# Designing a minibinder against a RES family NAD+ phosphorylase

The target is a RES family NAD+ phosphorylase from Catalimonadaceae.

Target sequence: MYIYRLCKAQFTALDGYGAFLYGGRWNLPGKAVVYTAENRALAALEFLVGVEHHRQLGELTMLTIEVPDNVKKETIGIKNLPDGWWEFPAPQSVARLGEAWLEKGKFCVLKVPSVHIPDEYNYLINPRHPDFGKISVAEQKPFGFDHRLMR

Starting binder sequence: MTEEERIREERVEKVLKYIRENYGDTSLFSDEFLREAAEDMVSIIMDGNSPYPLSEDLKKKIIKAIN

Here is the predicted structure of the unmutated complex.
Amino acid sequence: MYIYRLCKAQFTALDGYGAFLYGGRWNLPGKAVVYTAENRALAALEFLVGVEHHRQLGELTMLTIEVPDNVKKETIGIKNLPDGWWEFPAPQSVARLGEAWLEKGKFCVLKVPSVHIPDEYNYLINPRHPDFGKISVAEQKPFGFDHRLMR
Amino acid sequence: MTEEERIREERVEKVLKYIRENYGDTSLFSDEFLREAAEDMVSIIMDGNSPYPLSEDLKKKIIKAIN
Repeated sequence: MYIYRLCKAQFTALDGYGAFLYGGRWNLPGKAVVYTAENRALAALEFLVGVEHHRQLGELTMLTIEVPDNVKKETIGIKNLPDGWWEFPAPQSVARLGEAWLEKGKFCVLKVPSVHIPDEYNYLINPRHPDFGKISVAEQKPFGFDHRLMR
Repeated sequence: MTEEERIREERVEKVLKYIRENYGDTSLFSDEFLREAAEDMVSIIMDGNSPYPLSEDLKKKIIKAIN
């Protein structure tokens, strides 16, 4: 399957560096996690929402990431999410679900609903999992937001 | 080295120590990457000049580490 990540052109490694430094909705600071989206539009939307200073973005690239069918995935459905999982800032209970996935170490990929488009999914990659070596970047393309989004 | 540069370097060393002591996956990243991360966090706190906002919880911990 193919999943997508929008990133700065100088930081294209699938190393989970940003999540390691700053945390994310599904992880606490100190744990490396690669955040991806099921489609390019979702990847772009989530990148834009997460940026505080839009004028300072620099050059971006869209990664197309291939996840082979033999890479095992865990899924968390909406019905199993704590109340308020969609809130900003995210409740710590959501990050603890991601931390549990990392601590188990059983599945390389965690499939979770997107908070921005709940019928679509984010795919989180654990770069420490043995199956991580099966995941590859199939394509890298320069990406630019329309200027009307950069206000 | 100016006084501002010296203060900034001192704060970078304190943040770097905080990361090494409190982050779990530091072995995935070189000392150079961890230092660059510490430099970025200090810049966010002192200058506010980054597209990557710190969460309020993390910001409080970093401010405590440099004080």

Every structure and binding effect described here is a computed prediction, not a measurement.

## Round 1: Leu28Lys+Phe29Pro

In a binder loop, Leu28 rests against target Arg128, while Phe29 nestles among target Asp15, Tyr17, Phe20 and Ala32. Would Leu28Lys+Phe29Pro hurt the binder's grip?

Yes, predicted binding weakens sharply, and the starting design remains the parent sequence. The variant cannot be placed reliably on the target. Lysine may repel Arg128, and proline removes an aromatic ring while constraining the backbone, but their effects cannot be separated.

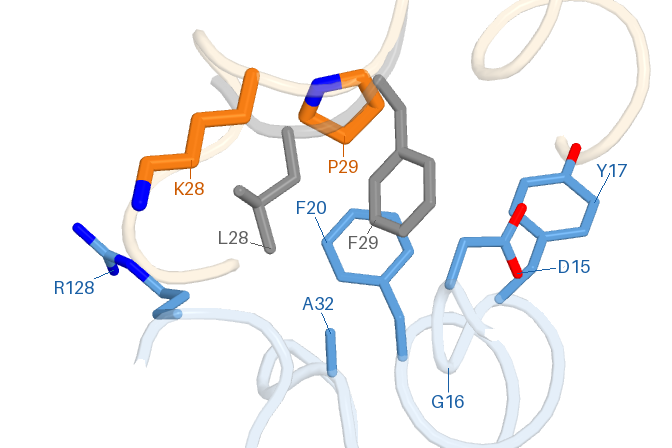
Leu28Lys+Phe29Pro is overlaid on the earlier pose near target Tyr17, Phe20 and Arg128, with old side chains gray, new ones orange and target residues blue. These views use one predicted model apiece and draw its polar contacts as dashes; the discussion ignores those that don't recur across predictions.

## Round 2: Pro51Glu

The binder's loop residue Pro51 shares a backbone hydrogen bond with target Glu52. Is Pro51Glu an improvement or a regression over the parent sequence?

Neither; it is predicted to perform on par, and proline stays. Glu51 forms a salt bridge with target Lys8 but gives up the backbone bond, so the gain and loss may cancel.

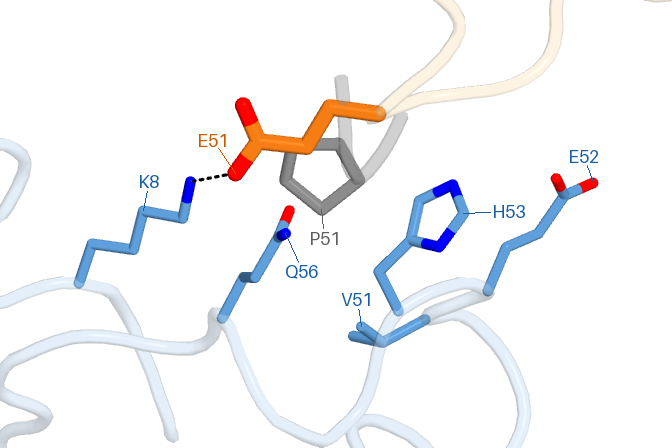
Pro51Glu is shown with target Lys8, Glu52 and His53.

## Round 3: Asp40Ile

Asp40, in the binder's second helix, only grazes target Tyr22. Would Asp40Ile help or hurt the interaction?

It is predicted to help, and the edit joins the parent sequence. Ile40 also just brushes Tyr22, and binder Met41 loses its contact with that ring, so the contacts do not explain the gain. Possibly a nonpolar side chain is easier to accommodate than a charge beside this hydrophobic patch.

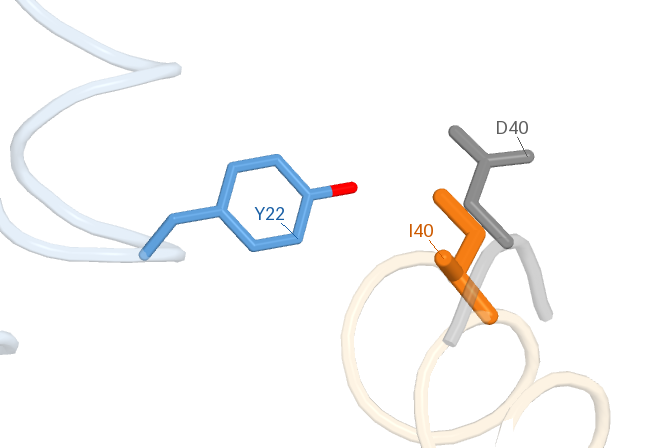
Asp40Ile is shown beside target Tyr22.

## Round 4: Phe29Tyr

The ring of binder Phe29 lies against target Asp15, Tyr17, Phe20 and Ala32. What happens to binding if Phe29Tyr adds a hydroxyl to it?

Predicted binding decreases, so phenylalanine stays. Tyr29 touches target Phe20, Ala32 and Arg128 and hydrogen-bonds to the Ala32 backbone, but leaves Asp15 and Tyr17. The binder shifts, and its Gly24 and Asp25 lose their backbone bonds to target Gly30. Making room for the hydroxyl seems to cost more than the new bond returns.

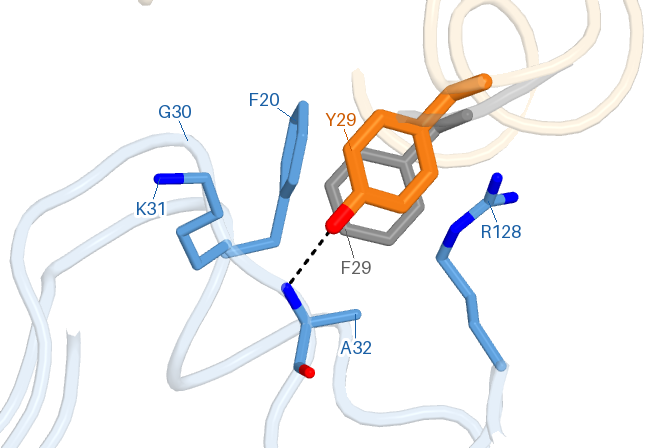
Phe29Tyr is shown near target Phe20, Ala32 and Arg128, with the old binder overlaid on the variant's pose.

## Round 5: Asp25Tyr

The binder's loop residue Asp25 touches target Phe20 and Lys31, hydrogen-bonds to the backbone of target Gly30 and Ala32, and forms a salt bridge with target Arg128. Is binding preserved, improved or reduced following Asp25Tyr?

It is greatly reduced in the prediction, and the edit is dropped. No dependable bound arrangement emerges. A bulky, neutral ring probably cannot replace a small carboxylate in this close polar network.

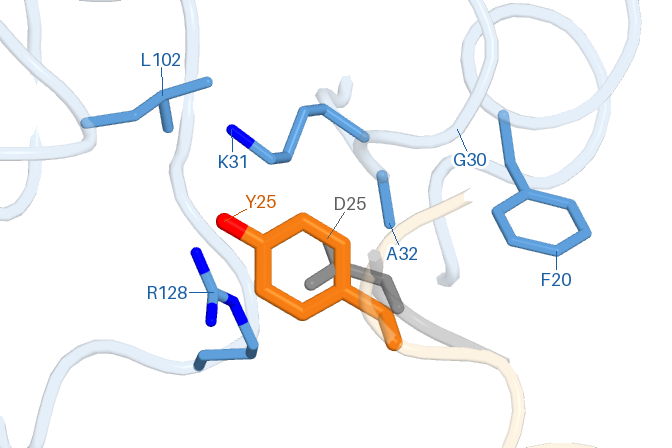
Asp25Tyr is overlaid on the earlier pose near target Gly30, Lys31, Ala32 and Arg128.

## Round 6: Leu28Tyr+Leu58Glu

Binder Leu28 leans on target Arg128, and Leu58, in the binder's third helix, meets target Pro29. Before Leu28Tyr+Leu58Glu goes on an order sheet, does it hurt binding?

Yes, predicted binding suffers badly, and both leucines stay. Tyr28 hardly reaches Arg128, Glu58 has no lasting target contact, and the binder moves, losing the backbone bonds to target Gly30. A charge at the hydrophobic position 58 is a plausible cause, though the tyrosine may contribute.

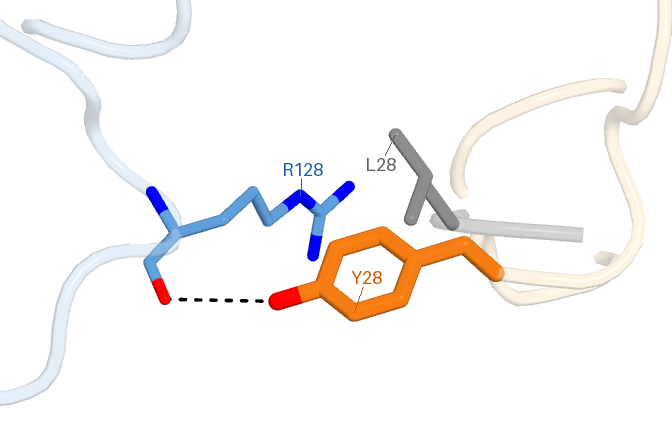
Leu28Tyr is shown beside target Arg128, with the old binder overlaid on the variant's pose.

## Round 7: Phe33Glu

Phe33, in the binder's second helix, lies against target Tyr17 and hydrogen-bonds to it through its own backbone. Would Phe33Glu loosen the binder's hold?

No, binding is expected to hold steady, although the edit is not carried forward. Glu33 keeps the backbone bond while sitting near the like charge of target Asp15, and binder Tyr52 gains contact with target Val51. The aromatic ring at position 33 appears dispensable.

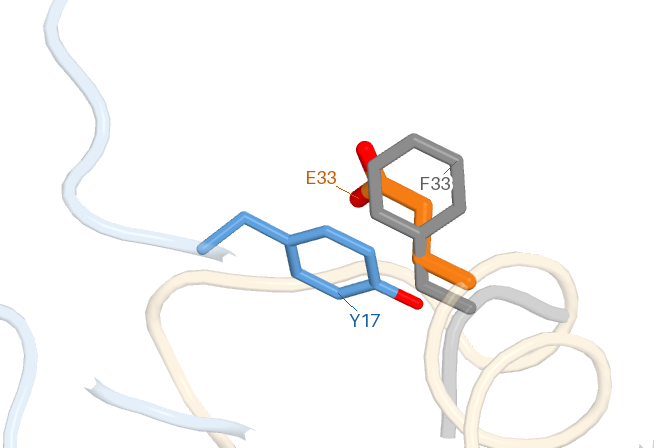
Phe33Glu is shown next to target Tyr17.

## Round 8: Leu58Ile

Binder Leu58 touches target Pro29 from the third helix. Is Leu58Ile, which moves a side-chain branch closer to the backbone, an improvement or a regression?

It is a large regression in predicted binding, so leucine stays. Ile58 still reaches Pro29, but the binder settles differently. Its Ile19 gains contact with target Phe20, while its Gly24 and Asp25 lose their bonds to target Gly30. Leucine's exact shape may help position the binder so that this loop can seat.

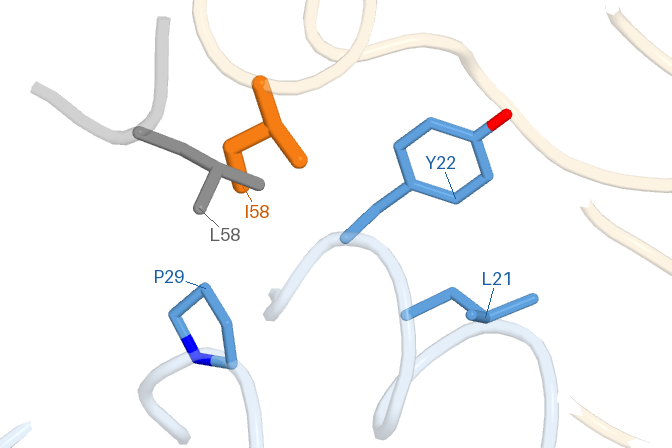
Leu58Ile is shown with target Leu21, Tyr22 and Pro29.

## Round 9: Tyr23Phe+Phe29Gly

The binder's loop residue Tyr23 contacts target Phe20, Leu21, Pro29 and Gly30 and hydrogen-bonds to the Leu21 backbone. Binder Phe29 covers the patch around target Tyr17 and Phe20. Would Tyr23Phe+Phe29Gly help or hurt?

The pair is predicted to hurt severely and is discarded. The modelled complex is too uncertain to show new contacts. One edit removes a hydroxyl and the other an entire side chain, and either loss could matter.

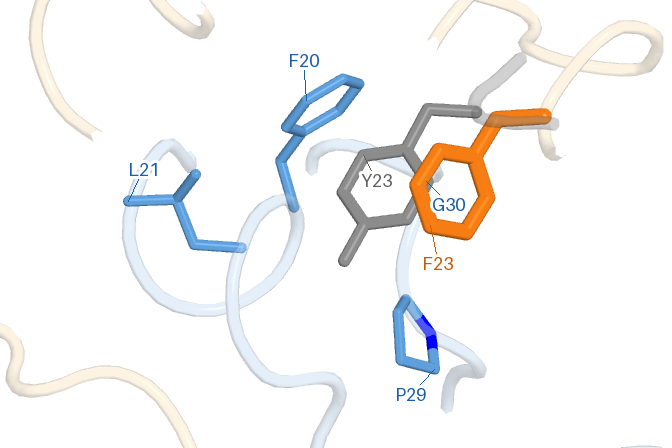
Tyr23Phe is shown among target Phe20, Leu21, Pro29 and Gly30.

## Round 10: Tyr23Arg+Ile44Val

Binder Tyr23 sits against target Phe20, Leu21, Pro29 and Gly30, whereas Ile44, in the binder's second helix, merely skims target Tyr22. What happens to binding with Tyr23Arg+Ile44Val?

Computed binding falls steeply, and the parent sequence stands. The variant finds no convincing position on the target. Charged, flexible arginine probably suits the tyrosine's largely nonpolar site poorly, but valine's share of the loss is unknown.

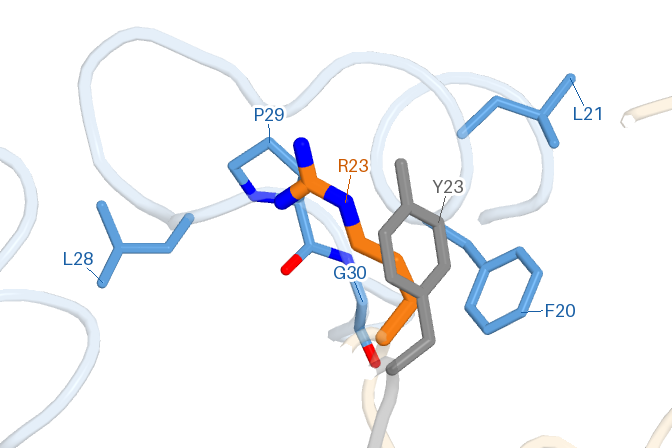
Tyr23Arg is overlaid on the earlier pose near target Phe20, Leu21 and Pro29.

## Round 11: Asp25Asn

Binder Asp25 pairs its charge with target Arg128 and bonds to the backbone of target Gly30 and Ala32. Is binding preserved, improved or reduced by Asp25Asn, a swap for a neutral residue of similar size?

Predicted binding is heavily reduced, and aspartate stays. Asn25 keeps only a glancing contact with target Lys31. As the binder shifts, its Gly24 parts from target Gly30 and its Thr26 from target Phe20. Together with Asp25Tyr, this suggests that the site needs the carboxylate itself.

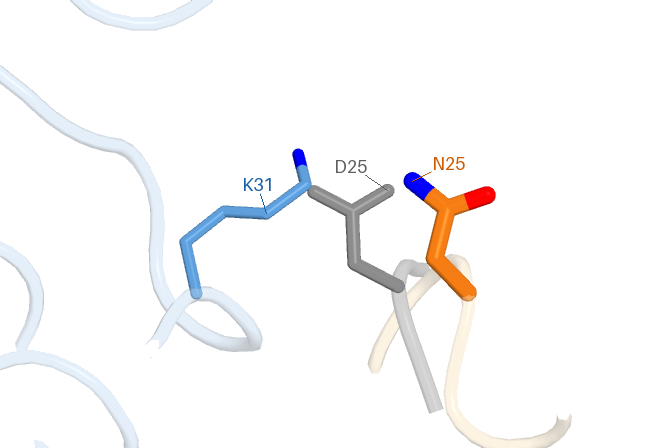
Asp25Asn is shown near target Lys31, with the old binder overlaid on the variant's pose.

## Round 12: Phe33Trp+Ala37Met

Along the binder's second helix, Phe33 meets target Tyr17 and Ala37 meets target Leu21. Should anyone ordering Phe33Trp+Ala37Met expect it to hurt binding?

Yes, modelled binding suffers greatly, and neither edit is kept. No trustworthy complex is predicted. Both side chains grow on the same helix face and may crowd the target, though either could be responsible.

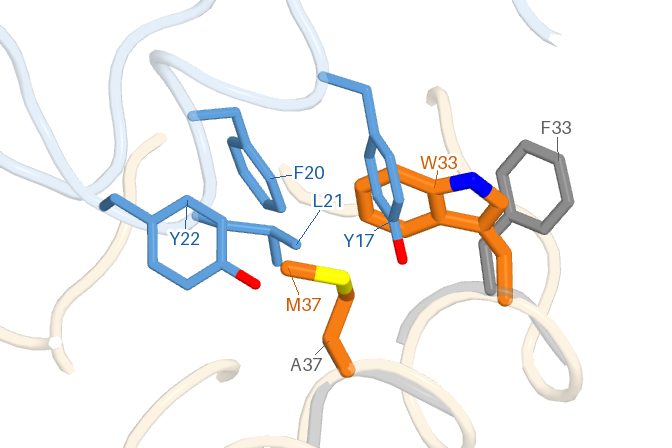
Phe33Trp+Ala37Met is overlaid on the earlier pose near target Tyr17, Phe20 and Leu21.

## Round 13: Ile40Phe+Ser50Gly

The binder's helical Ile40 lightly touches target Tyr22, and its loop residue Ser50 brushes target Glu52 and His53. Would Ile40Phe+Ser50Gly hurt the binder's grip?

Yes, it is predicted to weaken binding drastically, so the parent sequence is unchanged. The variant's placement is uncertain, and such faint original contacts do not explain the loss. The ring might be too large, or glycine might loosen the loop.

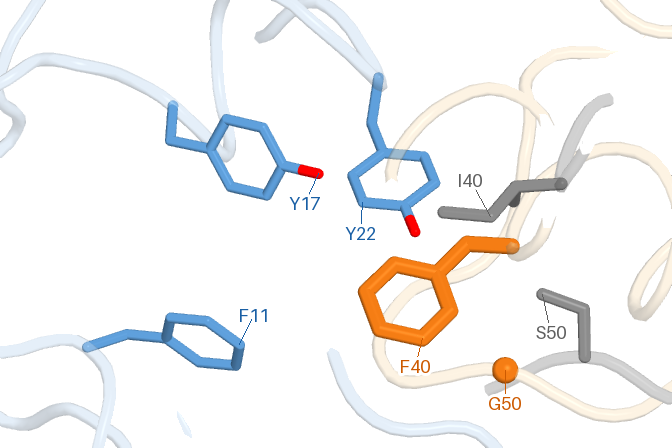
Ile40Phe+Ser50Gly is shown with target Phe11, Tyr17 and Tyr22.

## Round 14: Phe29Gln+Phe33Lys

Binder Phe29 and Phe33 both touch target Tyr17, and Phe29 also reaches target Asp15, Phe20 and Ala32. Is Phe29Gln+Phe33Lys a step forward or back from the parent sequence?

It is a long step back in predicted binding, and it is set aside. Lys33 preserves both the packing and the backbone bond with Tyr17, whereas Gln29 retains only Phe20. That points toward position 29, as does the tolerance of Phe33Glu, but neither edit is tested alone.

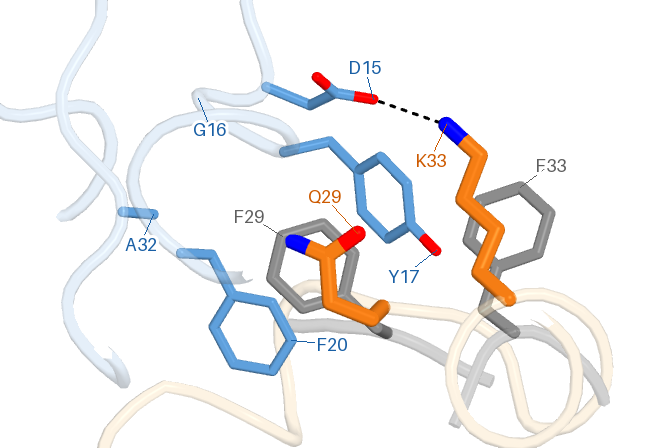
Phe29Gln+Phe33Lys is shown with target Asp15, Tyr17, Phe20 and Ala32.

## Round 15: Gly24Glu+Ser27Asp

In the binder's loop, Gly24 shares a backbone hydrogen bond with target Gly30, and Ser27 has no consistent target partner. Would Gly24Glu+Ser27Asp help or hurt the interaction?

The pair is predicted to help, and both edits enter the parent sequence. Glu24 keeps the backbone bond and lies along target Lys31, forming a salt bridge with it. Asp27 forms a salt bridge with target Arg128. Matching these positive charges without disturbing the loop likely explains the gain, though neither edit can be credited alone.

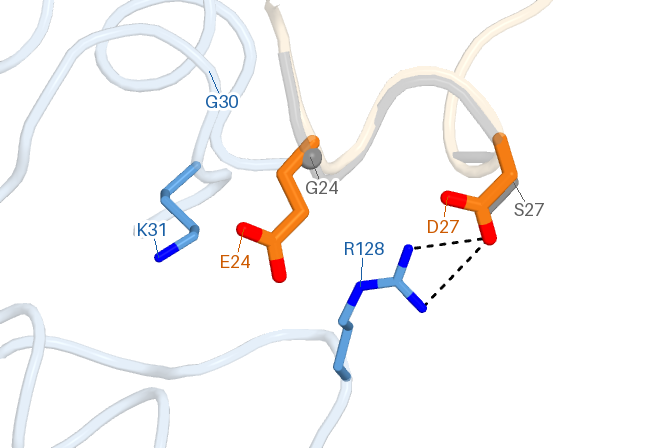
Gly24Glu+Ser27Asp is shown with target Gly30, Lys31 and Arg128.

## Round 16: Glu24Ser+Leu58Met

Binder Glu24 now engages target Gly30 and Lys31, while binder Leu58 rests on target Pro29. What happens to binding when Glu24Ser+Leu58Met is introduced?

Predicted binding decreases, and the pair is left behind. Ser24 still touches Lys31 and adds a hydrogen bond to the Gly30 backbone, but the salt bridge is gone. Met58 still meets Pro29. The lost charge pairing may be responsible, yet Leu58Ile shows that an edit at position 58 can be costly even with that contact intact.

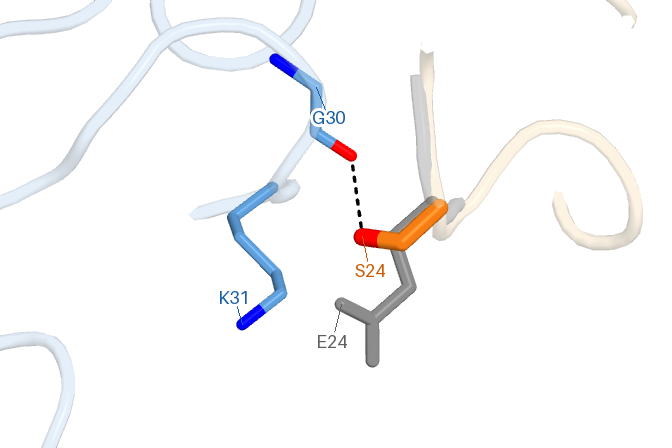
Glu24Ser is shown beside target Gly30 and Lys31.

## Round 17: Tyr23Met

Binder Tyr23 spans target Phe20, Leu21, Pro29 and Gly30, with a hydrogen bond to the Leu21 backbone. Is binding preserved, improved or reduced following Tyr23Met?

It is predicted to be much reduced, so tyrosine stays. Met23 touches Phe20 and Gly30 but loses Leu21, Pro29 and the hydrogen bond. A flexible nonpolar chain apparently cannot replace a broad ring tipped with a hydroxyl.

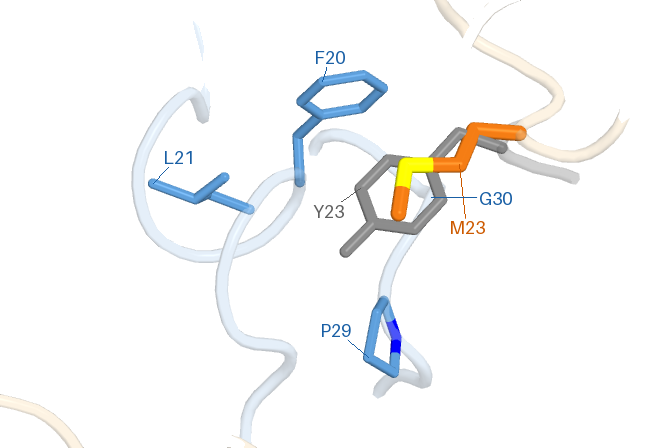
Tyr23Met is shown among target Phe20, Leu21, Pro29 and Gly30.

## Which design comes out best?

The best is the parent sequence from round 15, carrying Asp40Ile+Gly24Glu+Ser27Asp. It is predicted to bind far better than the starting design, and its interface is modelled with confidence.

Final binder sequence: MTEEERIREERVEKVLKYIRENYEDTDLFSDEFLREAAEIMVSIIMDGNSPYPLSEDLKKKIIKAIN

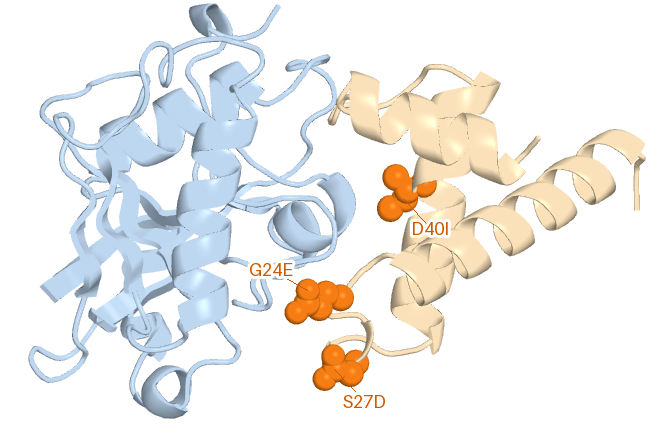
The whole final complex shows the target in pale blue and the binder in pale orange, with binder Glu24, Asp27 and Ile40 as orange spheres.

## What does this target want from a binder?

The predictions favor a binder whose loop at positions 23 to 29 combines aromatic packing with negative charge. Tyr23 and Phe29 both lie against target Phe20, and every variant that replaces either fares worse. Position 25 calls for aspartate, which reaches target Arg128 and the nearby target backbone. Acidic residues at 24 and 27, tested together, complement target Lys31 and Arg128.

Beyond the loop, the predictions favor nonpolar support. Binder Leu34 meets target Phe20, binder Ala37, Ile40 and Met41 gather around target Leu21, and binder Tyr52 and Leu54 cover target Tyr22. Of these, only position 40 is edited alone, and there isoleucine outperforms aspartate. At binder position 58, beside target Pro29, leucine is preferred even over isoleucine. Positions 33 and 51 each accept glutamate with little predicted change.

The predictions argue against neutralizing binder Asp25, replacing the loop's aromatic residues, or enlarging positions 33 and 37 together. They also argue against assuming that a similar residue is a safe one: Phe29Tyr, Asp25Asn and Leu58Ile each shift the binder, break its backbone bonding to target Gly30 and lower predicted binding.